# Reshaping a nanobody's interface with an ASCH domain-containing protein

The target, an ASCH domain-containing protein from Lactobacillaceae: MAEDKLAQLVVTGKKTATSSSLISYTYEEERMPVVNQYDVVLDGFDQPVAIIQYTKIEIMPIKEVSNLFASLEGEGDLSLSYWWYNVHKKIFTAELEAWGKQFSDELLIVCQTFKVVG

The starting binder, a nanobody of 123 residues: QVQLQESGGGLVQAGGSLRLSCTASGRTDSDDDMGWFRQAPGKDREFVAAINSNGETMDNAGSVKGRFTISRDNAKNTVYLQMNSLKPEDTAVYYCAALEYGRSTLIIRPLYWGQGTQVTVSS

Predicted complex (target, then binder):
């Protein structure tokens, strides 16, 4: 499952960053994480597999996401192009369309860096 | 502000039992998901167990499975952790937390923490 693969990337240390659109916190009524906050990571069977602690939270337009950040997401070939085309643009476009919004390269992204702590 | 207060910690012999309680006050209601974490000396915080508003539970690590049971009494706004067959390795500060599940099914997010209660298991 995709959830199992992402969880395993976190557990193995290949994935130390994640991203979300800023607007999603409004539509999903969820609080944005802050530095030093803990999250429990679940696998695709809803089993806890890791605890992470956020080390850096940055908000920027998606067009400004660095190659370094994209590589920390741990997916595919770790390039900015792969991060854009195969994972994040598709995800954000689908989310925005569900909320009646259009994708734009000015979309504000919450870039979240973390470490595994337990 | 939501305030969480743990109680029930203390010194216990290996093989013994303790029940921890966490009472929530302030803006908390019975719909909050709740959980227990622990932090042993010199180590990072560890997830122990969680319970949602419907009473469904999960726990962490095989080492605590079958020995620890989370439960709740919504009328008292209280969550419990029943700890049986305690081992010296269970020695830690135990923290209660109010939880939020993330936008996906991939995370459980502690929003508010209690101050912790010490559990010490002697051999």
């Amino acid at each position: 499952m995709a959830e199992d693969k992402l969880a395993q990337l976190v557990v193995t240390g290949k994935k130390t960053a994640t991203s979300s659109s800023l607007i999603s916190y409004t539509y999903e009524e969820e609080r944005m994480p802050v530095v030093n906050q803990y999250d429990v990571v679940l696998d695709g069977f809803d089993q806890p597999v890791a605890i992470i602690q956020y080390t850096k939270i940055e908000i920027m337009p998606i067009k400004e996401v660095s190659n370094l950040f994209a590589s920390l997401e741990g997916e595919g070939d770790l390039s900015l192009s792969y991060w854009w085309y195969n994972v994040h643009k598709k995800i954000f476009t689908a989310e925005l369309e569900a909320w009646g919004k259009q994708f734009s390269d000015e979309l504000l992204i919450v870039c979240q860096t973390f470490k595994v702590v337990g | 502000q939501v305030q969480l207060q743990e109680s029930g910690g203390g010194l216990v012999q290996a093989g013994g039992s303790l029940r921890l309680s966490c009472t929530a006050s302030g803006r908390t209601d019975s719909d909050d998901d709740m959980g227990w974490f622990r932090q042993a000396p010199g180590k990072d915080r560890e997830f122990v167990a969680a319970i949602n508003s419907n009473g469904e539970t999960m726990d962490n690590a095989g080492s605590v499975k079958g020995r620890f049971t989370i439960s709740r009494d919504n009328a008292k706004n209280t969550v419990y952790l029943q700890m049986n067959s305690l081992k010296p390795e269970d020695t830690a500060v135990y923290y209660c937390a109010a939880l939020e599940y993330g936008r996906s099914t991939l995370i459980i997010r502690p929003l508010y923490w209690g101050q912790g209660t010490q559990v010490t298991v002697s051999s």

The site centres on a target strand running from Q37 to L42. The binder's CDR3 lies along it, with L106 and I108 making backbone hydrogen bonds to target L42 and V40, while framework residues F37 and F47 also cover target V40. Next to this hydrophobic stretch is a charged patch, where binder R109 meets target E30, R31 and D39. Numbering is sequential along each chain and follows no antibody scheme.

All structures and outcomes here come from computed predictions, not from measurements of binding. Each candidate is made by one or more swaps in the template, meaning the best design so far.

## 1. I107H+R109A+P110N

I107H+R109A+P110N: probably a worse binder, by prediction. In the template, R109 forms salt bridges with target E30 and D39 and hydrogen bonds to target Y54 and the R31 backbone. Its neighbours I107 and P110 rest against target D39 and Y38. Alanine can replace none of arginine's polar contacts, which is a plausible cause, but the swaps arrive together and the candidate cannot be placed reliably on the target.

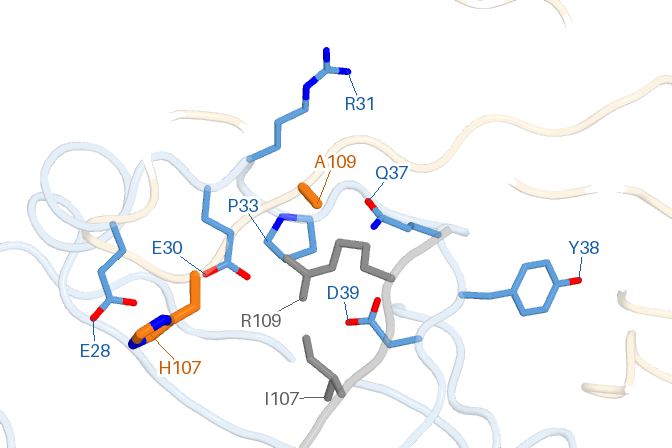
R109A and I107H laid onto the template's pose near target E30, R31 and D39, with old side chains in gray, new ones in orange and target residues in blue. Dashes in these pictures mark polar contacts in a single prediction; the text follows the consensus of the predictions, so the two can differ.

## 2. I108F

Introduced into the binder, I108F gives a predicted affinity that is compromised. The template's I108 pairs its backbone with target V40 and touches both V40 and L42. Phenylalanine is also hydrophobic, yet it yields no dependable pose. I suspect the rigid ring is too bulky to fit while the backbones stay paired.

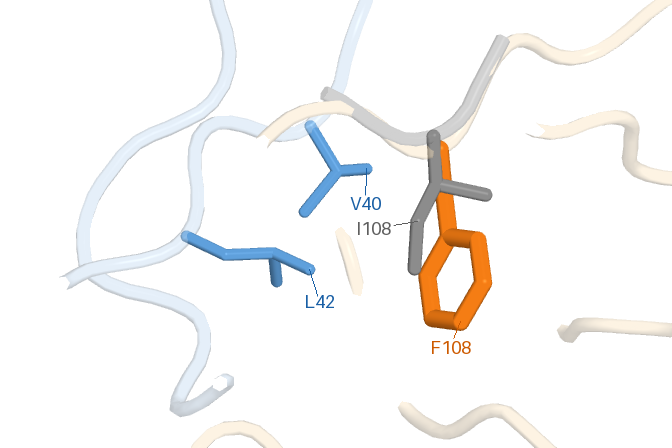
I108F beside target V40 and L42.

## 3. Y101W+R109Y

Owing to Y101W+R109Y, the modelled complex weakens. Binder Y101 has no steady target contact at this stage, so suspicion falls more naturally on position 109. Tyrosine can donate a hydrogen bond, but it has no positive charge to offer target E30 and D39. The new arrangement is uncertain, and a cost from the tryptophan cannot be excluded.

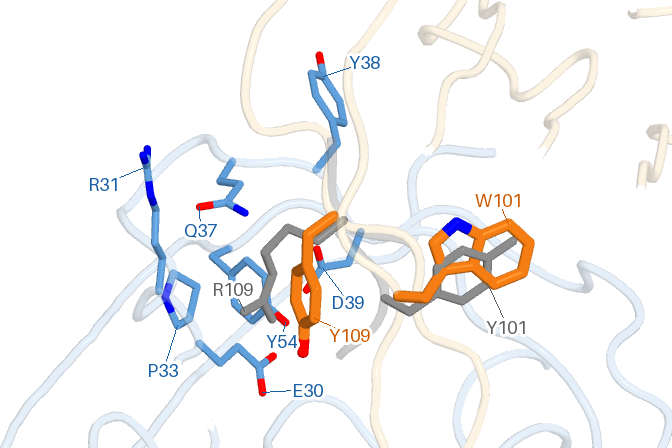
R109Y and Y101W laid onto the template's pose, with target E30, R31, D39 and Y54.

## 4. R103K+I108P+R109I

Benchmarked against the template, R103K+I108P+R109I ranks lower for predicted binding. Binder R103 lies against target E28 and E30, and lysine at least preserves its charge. The other swaps look harsher: proline at 108 lacks the amide hydrogen used in strand pairing, and isoleucine at 109 cannot form salt bridges. Either could account for the failure to settle into a clear pose.

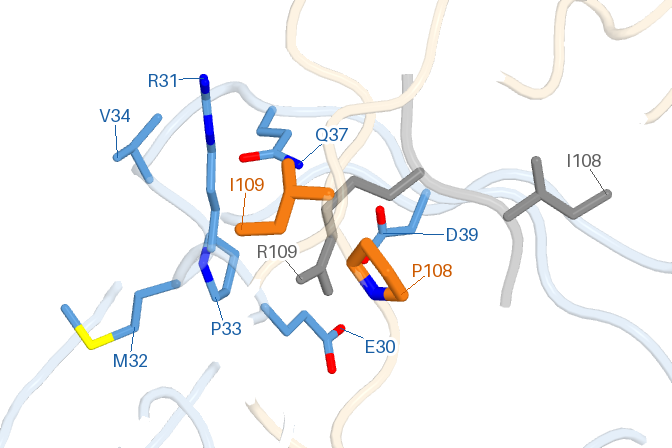
R109I and I108P superimposed on the template's pose, near target E30, R31, P33 and D39.

## 5. Y101Q+I108D

The expected effect of Y101Q+I108D is that binding gets weaker. Binder Y101 has no stable contact to lose, whereas aspartate at 108 brings a charge to where isoleucine meets target V40 and L42. Stripping water from a carboxylate beside such side chains is costly. That is the likelier explanation, although there is no trustworthy structure to check it against.

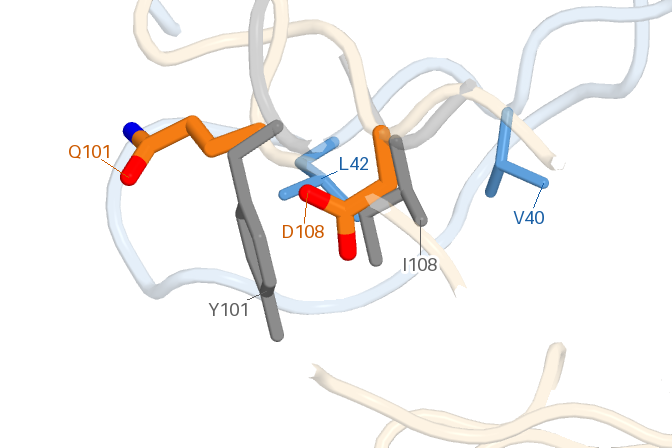
I108D and Y101Q, shown with target V40 and L42.

## 6. G102V+R109L+Y112V

Swapped into the template, G102V+R109L+Y112V is predicted to impair binding. Binder G102 only grazes target E30, but Y112 hydrogen bonds to target R31, which a valine side chain cannot do, and leucine gives up the charge at 109. No convincing pose emerges. Every replacement of R109 has fared worse, though always in company, so the case for arginine is strong but circumstantial.

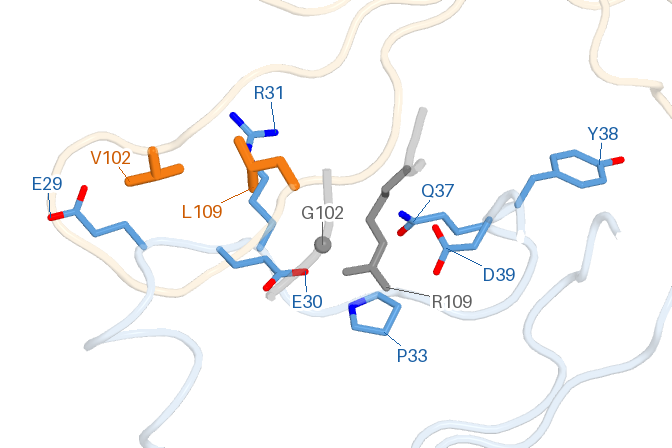
R109L and G102V laid onto the template's pose, beside target E29, E30, R31 and D39.

## 7. I108D

I108D alone: probably a worse binder, the prediction says. With binder Y101 left in place, the aspartate is enough to leave the complex poorly defined. This supports the idea that target V40 and L42 need a nonpolar partner. The starting design is still the template.

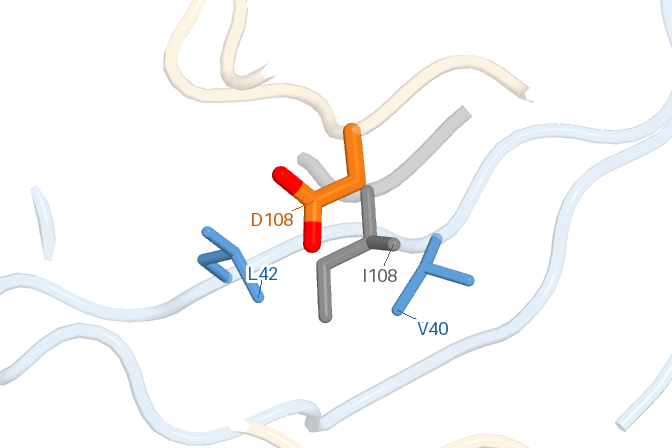
I108D next to target V40 and L42.

## 8. L106K

Once introduced, L106K gives an improved predicted affinity. Lysine retains the leucine's contacts with target E3 and L42, including the backbone hydrogen bond to L42, and adds a salt bridge to target D46. Its methylene chain seems to stand in for leucine while the amine reaches the acidic loop beyond the strand. Elsewhere, binder F37, M58 and Y101 gain contacts with target I51, P48 and L42 respectively, and binder W113 loses touch with target Y38. L106K is carried forward.

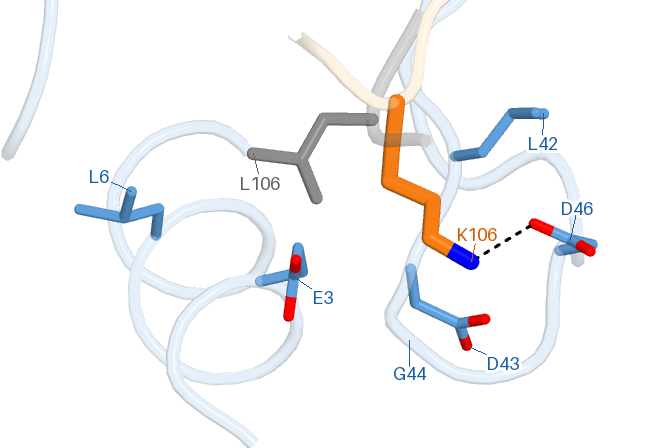
L106K among target E3, L42, D43 and D46.

## 9. E100N+I107F

With E100N+I107F, the complex is predicted to weaken greatly. Binder E100 merely brushes target E29, E30 and R31, while I107 sits against target D39, between the two binder residues that pair with the strand. A phenyl ring there might disturb that pairing, or the asparagine might alter the shape of CDR3. Without a reliable pose, the contacts do not explain so large a drop. Neither swap is kept.

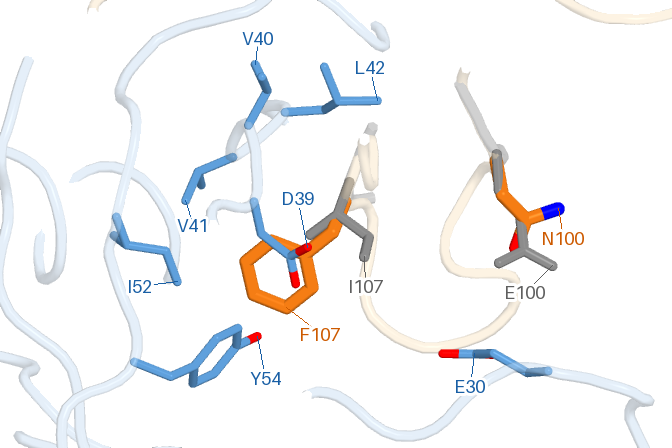
I107F and E100N, with target E30, D39, V40 and L42.

## 10. T105Q

Compared with the template, T105Q ranks higher for computed binding. The threonine has no lasting contact with the target, and the longer glutamine just reaches target Y25 and E30. Binder I107 also comes into contact with target V40. The loop may be seating better along the strand, though such light contacts are only a partial explanation. T105Q joins the template.

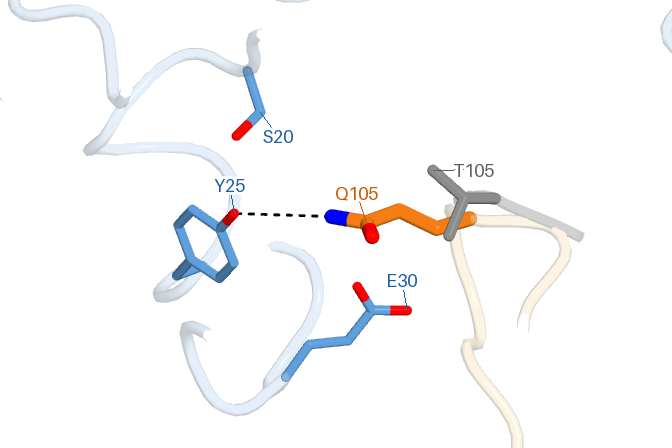
T105Q near target S20, Y25 and E30.

## 11. G102S

The predicted effect of G102S is that binding gets neither stronger nor weaker. Serine turns a glancing contact with target E30 into a hydrogen bond, and binder D44, Q105 and Y112 gain hydrogen bonds to target Y38, E30 and R31. However, binder R103 and S104 lose their backbone hydrogen bonds to target E30. The glutamate appears to trade partners for no net gain, and the template stays as it is.

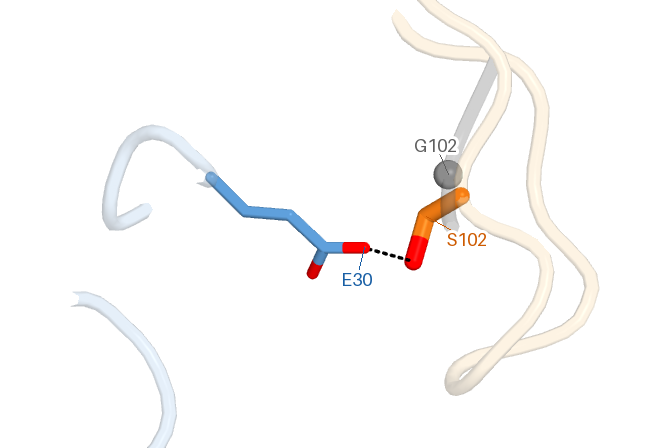
G102S beside target E30.

## 12. K106R+I107Y

Placed in the template, K106R+I107Y does not appreciably alter predicted binding. Arginine keeps the backbone bond to target L42 and the contact with E3, but loses the salt bridge to D46. Tyrosine stays against target D39 and gives up V40, hydrogen bonding instead to E30, which loses its bonds to binder S104. Gains and losses may cancel, and neither swap is kept. Since an aromatic ring at 107 is tolerated here, bulk alone is a poor explanation for candidate 9.

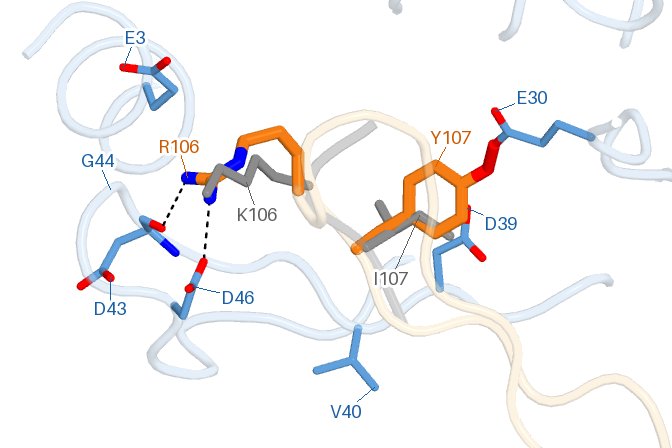
K106R and I107Y, with target E3, E30, D39, V40 and D46.

## 13. D32Y+I108L

D32Y+I108L: probably a better binder, as modelled. Leucine preserves the backbone bond to target V40 and the nonpolar contacts with V40 and L42, consistent with a position that suits a medium aliphatic side chain. Binder residue 32, in CDR1, makes no steady target contact before or after. Elsewhere, binder E100 gains a salt bridge to target R31 and binder Y101 reaches target D46, while binder R103 and K106 ease away from target E30 and L42. The credit cannot be divided between the swaps, and both go forward.

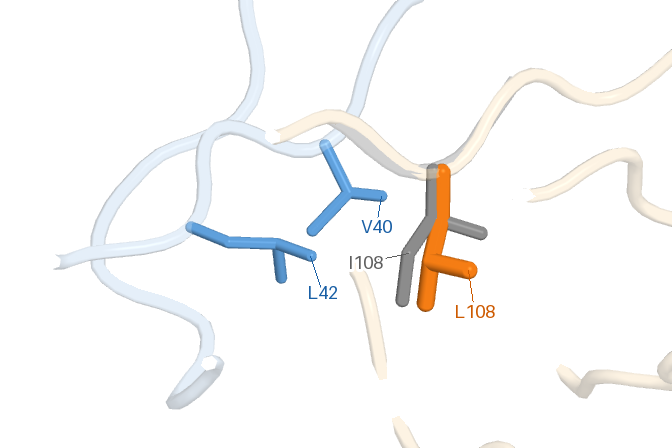
I108L against target V40 and L42.

## 14. E100Q

Introduced on its own, E100Q leaves predicted affinity about the same. The salt bridge to target R31 goes, and the neutral amide instead lies against target E30 and hydrogen bonds to the backbone of E29 and R31. Binder R109 and Y112 gain hydrogen bonds to target Y54 and R31, but binder R103 and S104 lose their backbone bonds to target E30. It looks like another even exchange, and the template keeps E100.

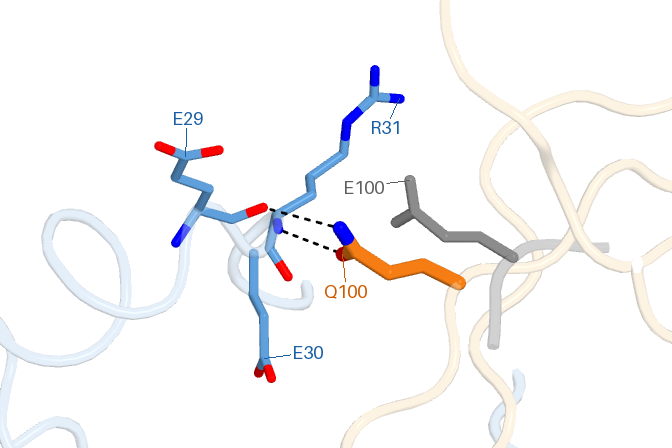
E100Q alongside target E29, E30 and R31.

## 15. E100Q+G102S+I107V

Owing to E100Q+G102S+I107V, the modelled complex strengthens. Binder Q100 again exchanges a salt bridge for bonds to the target backbone at E29 and R31, S102 bonds to target E30, and the smaller V107 keeps the isoleucine's contacts with target D39 and V40. Binder Q105 now hydrogen bonds to target Y25 and Q112, and binder Y112 to target R31, while the backbone bonds from binder R103 and S104 to target E30 disappear.

E100Q alone is neutral, as is G102S on an earlier template. The gain could therefore come from the valine, which is never tested alone, or from the swaps acting together. All three are kept.

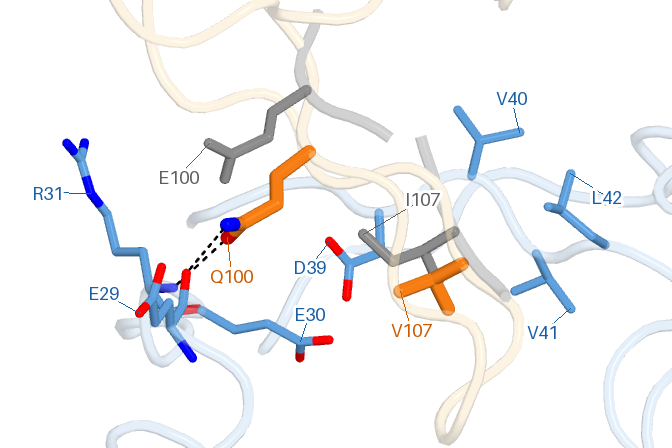
I107V and E100Q, with target E29, E30, R31, D39 and V40.

## The resulting design

Candidate 15 is the best overall, carrying D32Y+E100Q+G102S+T105Q+L106K+I107V+I108L. It ranks far above the starting design for predicted binding, and its interface is modelled with confidence.

Its sequence: QVQLQESGGGLVQAGGSLRLSCTASGRTDSDYDMGWFRQAPGKDREFVAAINSNGETMDNAGSVKGRFTISRDNAKNTVYLQMNSLKPEDTAVYYCAALQYSRSQKVLRPLYWGQGTQVTVSS

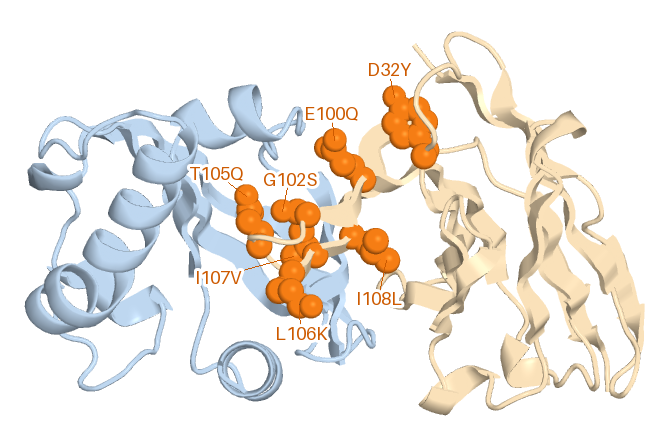
The whole final complex, with the target in pale blue, the binder in pale orange and the side chains that differ from the start as orange spheres.

## What this target wants from a binder

The predictions favor a CDR3 that pairs with the target strand at L42 and V40 through binder positions 106 and 108, backed by framework F37 and F47. Position 108 does best with leucine or isoleucine, while aspartate and phenylalanine each hurt on their own. Lysine suits 106, apparently because it combines a nonpolar stem with a charge that reaches target D46. Valine or isoleucine serves at 107, though tyrosine is tolerated in one combination.

At the charged patch, the predictions favor keeping binder R109 against target D39 and the R31 backbone. The best design adds neutral hydrogen-bonding side chains: Q100 and S102 for the target's E29 to R31 loop, and Q105 for target Y25 and Q112. Of these, only Q105 helps as a single swap, and a new hydrogen bond may simply displace an old one. The changes to avoid are removing R109, putting an acid, an aromatic ring or probably a proline at 108, and combining E100N with I107F.